A glutamine projects from a helix near the end of the target, a bacterial 8-oxo-dGTP diphosphatase, and the starting antibody Fv rests its CDR-H3 against it. Beside that helix run several strands, and beyond it lies an acidic loop. All structures and binding effects here are computed rather than measured.

Target: MEQANQRPIRVVAGLIFHDRRLLACQRHAGATFPLKWEFPGGKVENGESDLDALRRELKEELGIDVHDAELISAYEHSYNGGPRVSLCFYNVKSFHGEATNLVFQQISWEKVTDLGSLDFLEGDRRLIEQLLASDGEAPSDVERGR

Starting Fv: VH: QVQLQESGPGLVKPSETLSLTCTVSGFSVSKKDLHWVRQAPGKGLEWLGVISYSGKTTYNTPFTSRLTISVDTSKNQFSLKLSSVTAADTAVYYCARLVPIARDHWGQGTLVTVSS VL: EIVLTQSPDFQSVTPKEKVTITCRASQSVYLALHWYQQKPDQSPKLLIKHVSTLESGIPSRFSGSGSGTDFTLTINSLEAEDAATYYCQQYFDLLLTFGQGTKLEIK

HC and LC mark the antibody's heavy and light chains, and unmarked residues are the target's. Numbering is sequential along each chain, not by an antibody scheme.

## Mutant 1

HC Lys32Arg/Arg97Val replaces a lysine that touches Ala133 and salt-bridges Asp135, and an arginine that hydrogen-bonds to the Ala133 and Ser134 backbone. If these swaps are introduced, the predicted verdict is impaired binding. No reliable pose emerges, so neither can be singled out, and the start remains the running best.

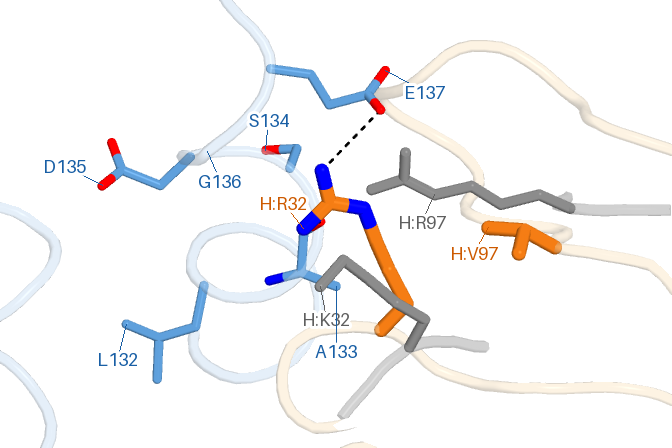
HC Lys32Arg/Arg97Val near Ala133, Ser134 and Asp135, with old side chains gray, new ones orange and target residues blue. Dashes in these pictures mark polar contacts in a single prediction; the text follows the consensus of the predictions, so the two can differ.

## Mutant 2

HC Pro100Val/LC Phe92Leu alters a proline lying against Gln130 and a ring covering Tyr75 and Glu76. The modelled interaction is essentially undisturbed, and the pair is dropped. The valine adds Ser73, perhaps offsetting the leucine's loss of Tyr75 and HC Val99's loss of Gln130.

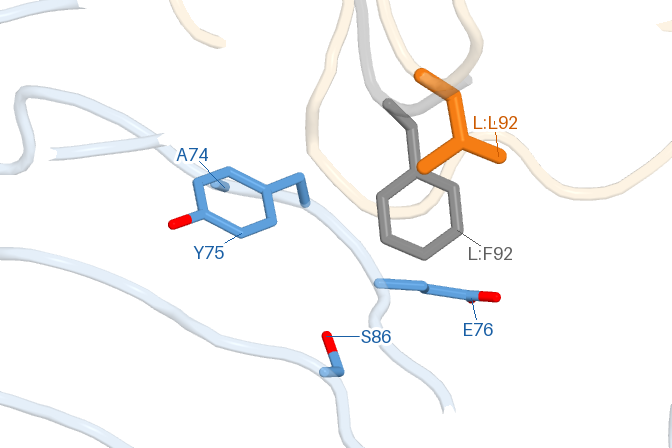
LC Phe92Leu beside Tyr75 and Glu76.

## Mutant 3

HC Ser52Leu/LC Tyr30Val changes a CDR-H2 serine without lasting contacts and a CDR-L1 tyrosine resting on Pro8, Arg10 and Ser86. Relative to the running best, this mutant is predicted to bind better, and it is carried forward. The valine meets Cys88, while the leucine finds no partner. A compact hydrophobe may suit these strands, though neither swap is tested alone.

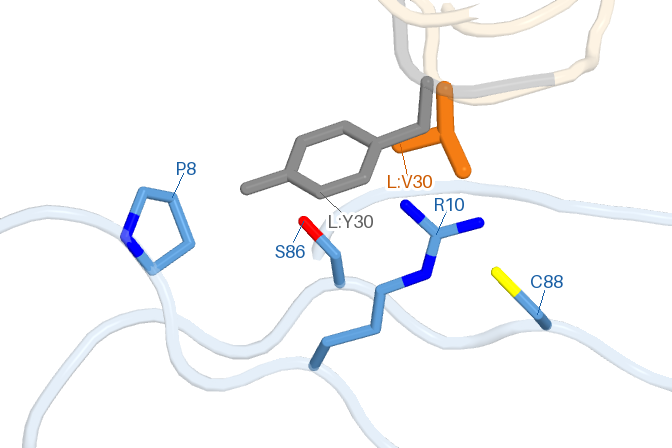
LC Tyr30Val among Pro8, Arg10, Ser86 and Cys88.

## Mutant 4

HC Arg97His/LC Phe92Lys revisits the arginine at the helix end and the ring over Tyr75 and Glu76. This sequence is predicted to bind about as tightly, and is not kept. The histidine retains the Ala133 backbone bond. The lysine salt-bridges Glu76, but nearby Arg84 may cancel the benefit.

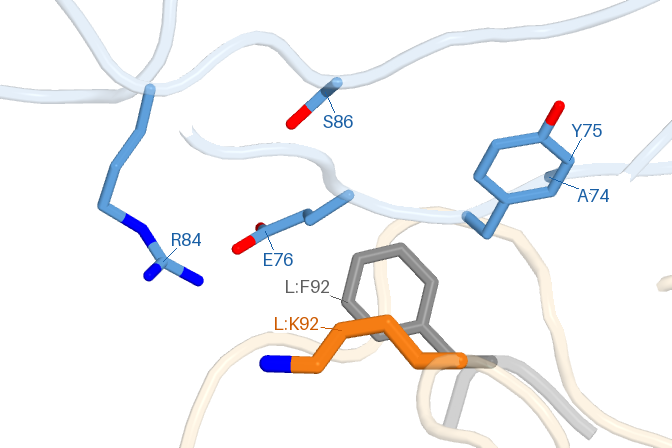
LC Phe92Lys near Glu76 and Arg84.

## Mutant 5

HC Tyr53Phe/LC Ala32Ser removes a hydroxyl from the ring against Glu129, Leu132 and Ala133, and adds one to the methyl against Ala74. Predicted binding is greatly diminished, and the complex cannot be placed with confidence. Crowding at Ala74 or loss of the tyrosine hydroxyl could be responsible.

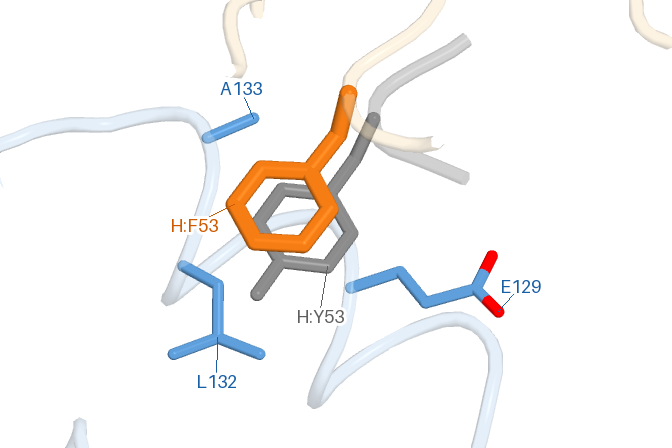
HC Tyr53Phe beside Glu129, Leu132 and Ala133.

## Mutant 6

HC Asp33Thr/Ser54Arg changes residues that only graze Ala133 and Glu129, respectively. If both go in, binding is expected to suffer. The threonine still grazes Ala133, the arginine never settles on Glu129, and HC Lys32 slips off Ala133, suggesting a disturbance with nothing gained in return.

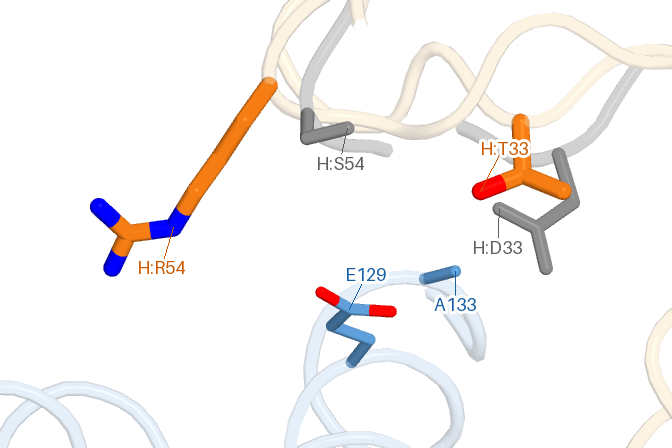
HC Asp33Thr/Ser54Arg near Glu129 and Ala133.

## Mutant 7

HC Arg103Tyr/LC Val30Asp replaces an arginine whose backbone bonds to Glu137, and the valine on Cys88. Due to these swaps, the computed interaction is severely undermined. No dependable pose results, but a carboxylate would plausibly be costly to bury against Cys88.

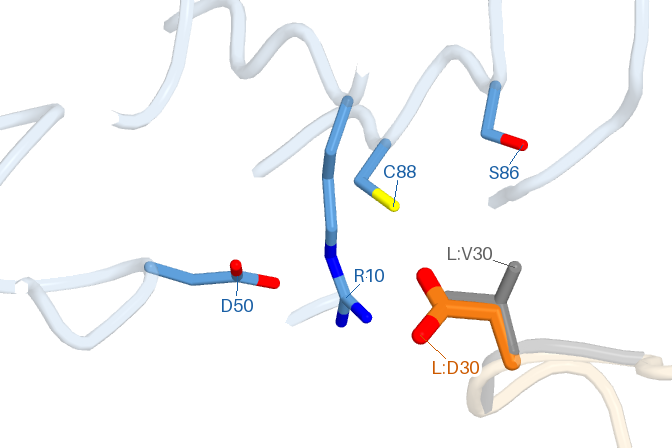
LC Val30Asp laid onto the earlier pose, near Arg10, Asp50 and Cys88.

## Mutant 8

HC Lys32Phe/Ile101Gln changes the lysine beside Ala133 and Asp135, and an isoleucine nestled among Ile72, Gln130, Leu131 and Ser134. Relative to the running best, it is expected to bind far worse. Its placement is uncertain. A polar amide should suit that greasy cleft poorly, although losing the lysine might be enough.

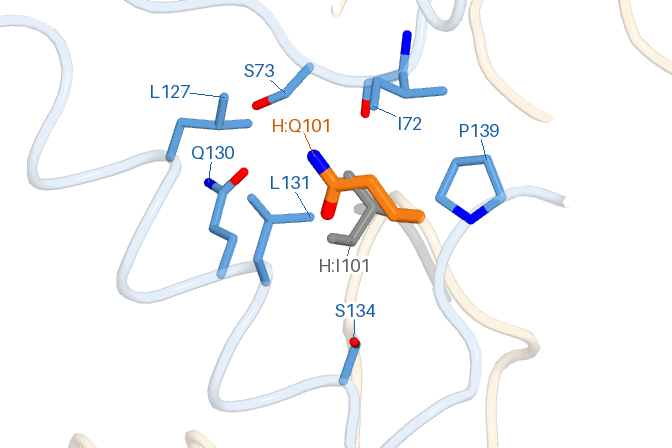
HC Ile101Gln laid onto the earlier pose, among Ile72, Gln130 and Leu131.

## Mutant 9

HC Lys32Asn changes only that CDR-H1 lysine against Ala133 and Asp135. The sequence containing it is predicted to bind much more loosely, with no settled pose. Asparagine presumably lacks the reach and charge that suit this acidic spot.

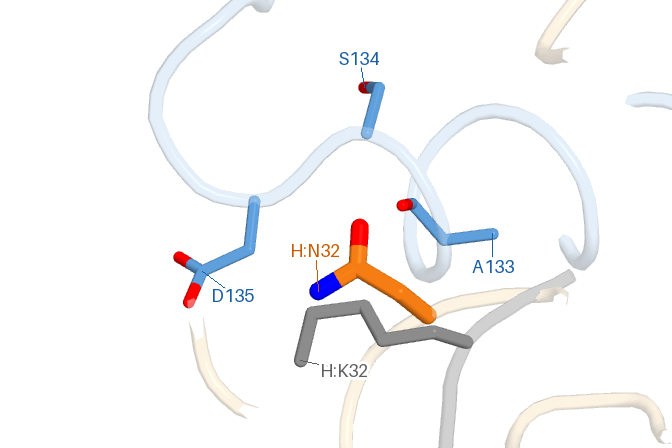
HC Lys32Asn beside Ala133, Ser134 and Asp135.

## Mutant 10

LC Tyr91Asp/Leu94Tyr alters CDR-L3, where the tyrosine touches Ser73 and bonds through its backbone to Arg126, and the leucine leans on Arg126. Predicted binding is roughly preserved, and the running best stands. Both Arg126 contacts survive, probably because neither demands the original side chain.

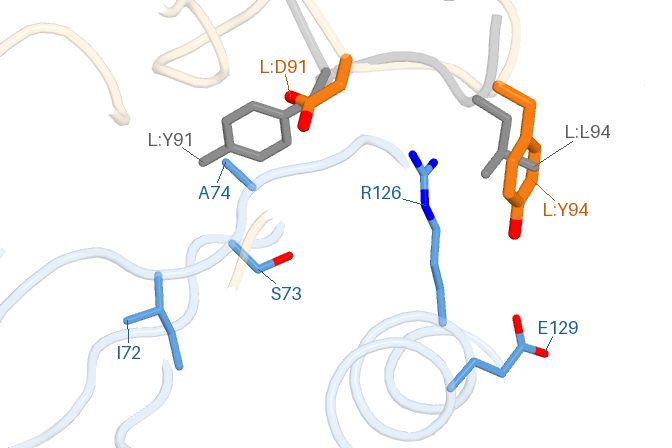
LC Tyr91Asp/Leu94Tyr near Ser73 and Arg126.

## Mutant 11

HC Arg103Phe/LC Val30Trp puts aromatics at the positions meeting Glu137 and Cys88. If they are introduced, the computed verdict is severe impairment, without a trustworthy pose. Tryptophan may be too bulky here, but the arginine is also lost, as in mutant 7, so the cause remains open.

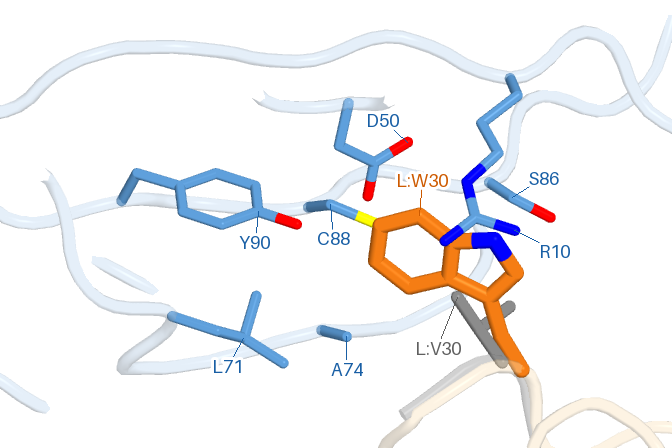
LC Val30Trp laid onto the earlier pose, near Leu71, Cys88 and Tyr90.

## Mutant 12

HC Phe27Met replaces a CDR-H1 ring that just brushes Asp135. The predicted interaction is largely undisturbed, and the swap is left behind. Methionine brushes Asp135 too, suggesting a peripheral position, although HC His105 loses its hydrogen bond to Glu137.

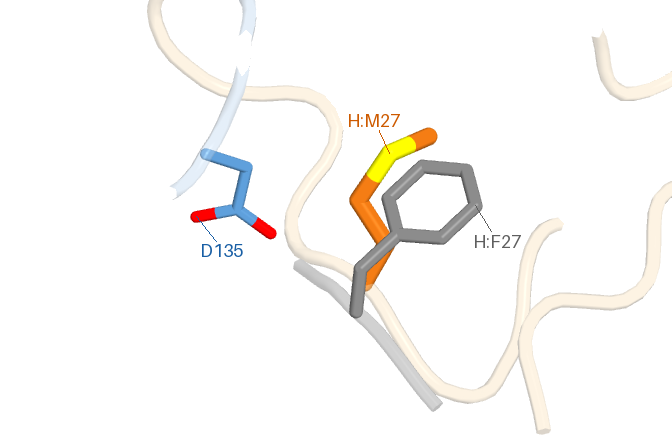
HC Phe27Met beside Asp135.

## Mutant 13

LC Thr53Tyr/Asp93Thr changes a CDR-L2 threonine skimming Glu70 and a CDR-L3 aspartate skimming Arg126. Relative to the running best, this mutant is predicted to bind far better, and both swaps are kept. The tyrosine lies across Glu70 and Leu71 and hydrogen-bonds to the Leu71 backbone, while the new threonine makes no lasting contact. LC Phe92 also picks up Ala74. The tyrosine's longer reach is a plausible explanation, but the swaps are never separated.

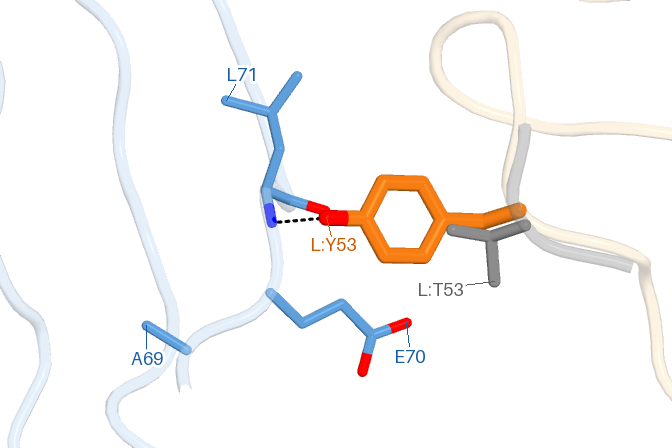
LC Thr53Tyr beside Ala69, Glu70 and Leu71.

## Mutant 14

HC Val99Asn replaces a CDR-H3 valine resting on Gln130 and Ala133. The sequence containing it is predicted to bind more tightly and becomes the running best. Asparagine stays against Gln130 and hydrogen-bonds to its backbone, which likely helps seat the loop. Elsewhere, HC Arg97 gains a salt bridge to Asp135, and LC Phe92 a backbone-to-backbone bond with Glu76.

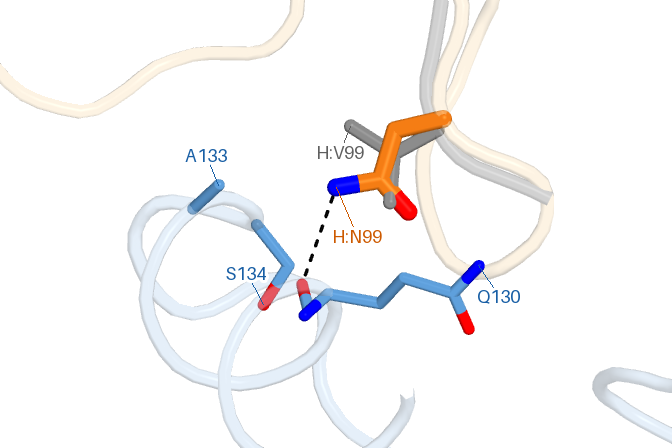
HC Val99Asn beside Gln130, Ala133 and Ser134.

## Mutant 15

HC Asn99His/LC Phe92Val changes that asparagine on Gln130 and the ring over Tyr75, Glu76 and Ser86. Modelled binding is sharply diminished. Histidine keeps the Gln130 bond and reaches Ala133 and Ser134, but HC Lys32 leaves Ala133 and HC Arg97 loses its Asp135 bridge. Valine gives up Glu76 and Ser86, though its backbone bonds to Arg126. Crowding at the helix may matter, as may losing Glu76, which leucine and lysine both retained.

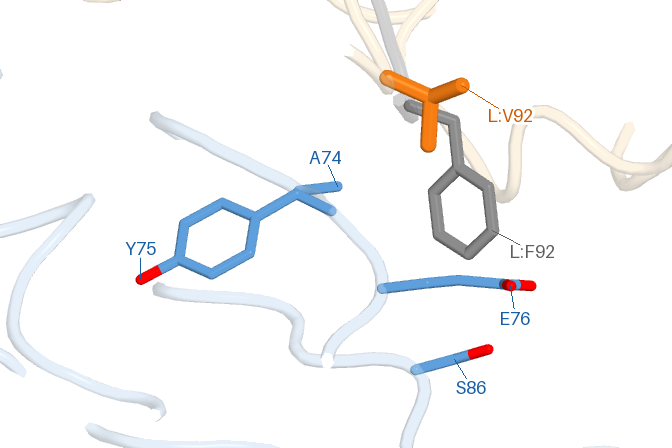
LC Phe92Val near Tyr75, Glu76 and Ser86.

## Mutant 16

LC Ala32Asn/Tyr91Val replaces the alanine on Ala74 and the tyrosine whose backbone holds Arg126. Due to this pair, the predicted interaction is badly undermined. Asparagine scarcely meets Ala74, valine loses Arg126, and HC Ile101 comes off Ile72. The larger residue at LC position 32 may push the strand away.

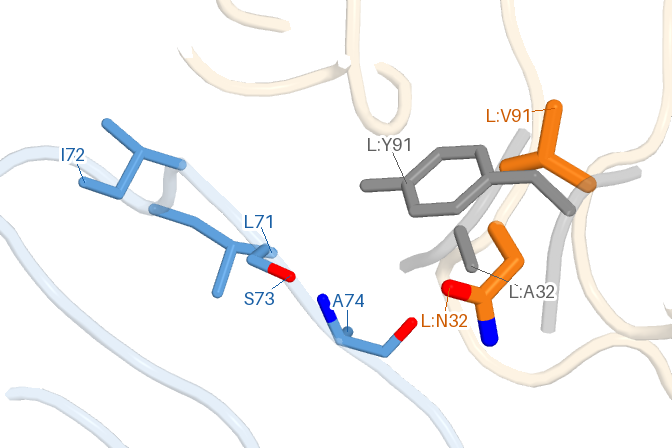
LC Ala32Asn/Tyr91Val near Ile72, Ser73 and Ala74.

## Mutant 17

LC Tyr91Ser/Leu94Gln changes the CDR-L3 tyrosine and leucine that contact Arg126. Relative to the running best, it is expected to bind about the same, and is not adopted. Serine merely grazes Ala74 and Tyr75, and glutamine Arg126, suggesting that a close hold on Arg126 is dispensable.

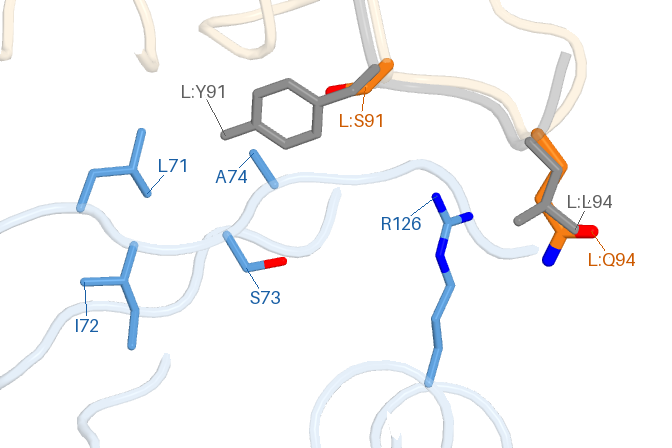
LC Tyr91Ser/Leu94Gln near Ala74 and Arg126.

## What the predictions favor

Mutant 14 ranks best overall, with predicted binding far better than the start's and a confidently modelled interface. It carries HC Ser52Leu/Val99Asn and LC Tyr30Val/Thr53Tyr/Asp93Thr.

Final Fv: VH: QVQLQESGPGLVKPSETLSLTCTVSGFSVSKKDLHWVRQAPGKGLEWLGVILYSGKTTYNTPFTSRLTISVDTSKNQFSLKLSSVTAADTAVYYCARLNPIARDHWGQGTLVTVSS VL: EIVLTQSPDFQSVTPKEKVTITCRASQSVVLALHWYQQKPDQSPKLLIKHVSYLESGIPSRFSGSGSGTDFTLTINSLEAEDAATYYCQQYFTLLLTFGQGTKLEIK

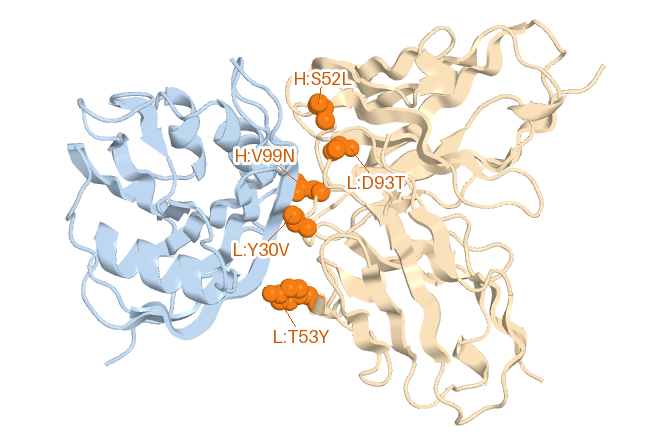
The final complex, with the target pale blue, the binder pale orange and side chains differing from the start as orange spheres.

Along the helix and acidic loop, the predictions favor the basic HC Lys32 and HC Arg97 facing Asp135, though histidine seems tolerated at the latter, and a small hydrogen-bonding amide at HC Asn99 against Gln130. Hydrophobic HC Ile101 sits between Ile72 and Leu131, and HC Tyr53 covers Glu129 and Leu132. Along the strands, they favor LC Tyr53 reaching the Leu71 backbone, compact nonpolar residues at LC positions 30 and 32, and a side chain at LC position 92 that reaches Glu76. LC positions 91 and 94 are more forgiving.

The predictions argue against replacing HC Lys32, and more tentatively against polarity at HC position 101 or LC position 32, bulk or negative charge at LC position 30, and aromatics at HC position 103. Of these preferences, only HC Lys32 and HC Asn99 rest on single swaps, and the rest are inferred from paired swaps and modelled contacts.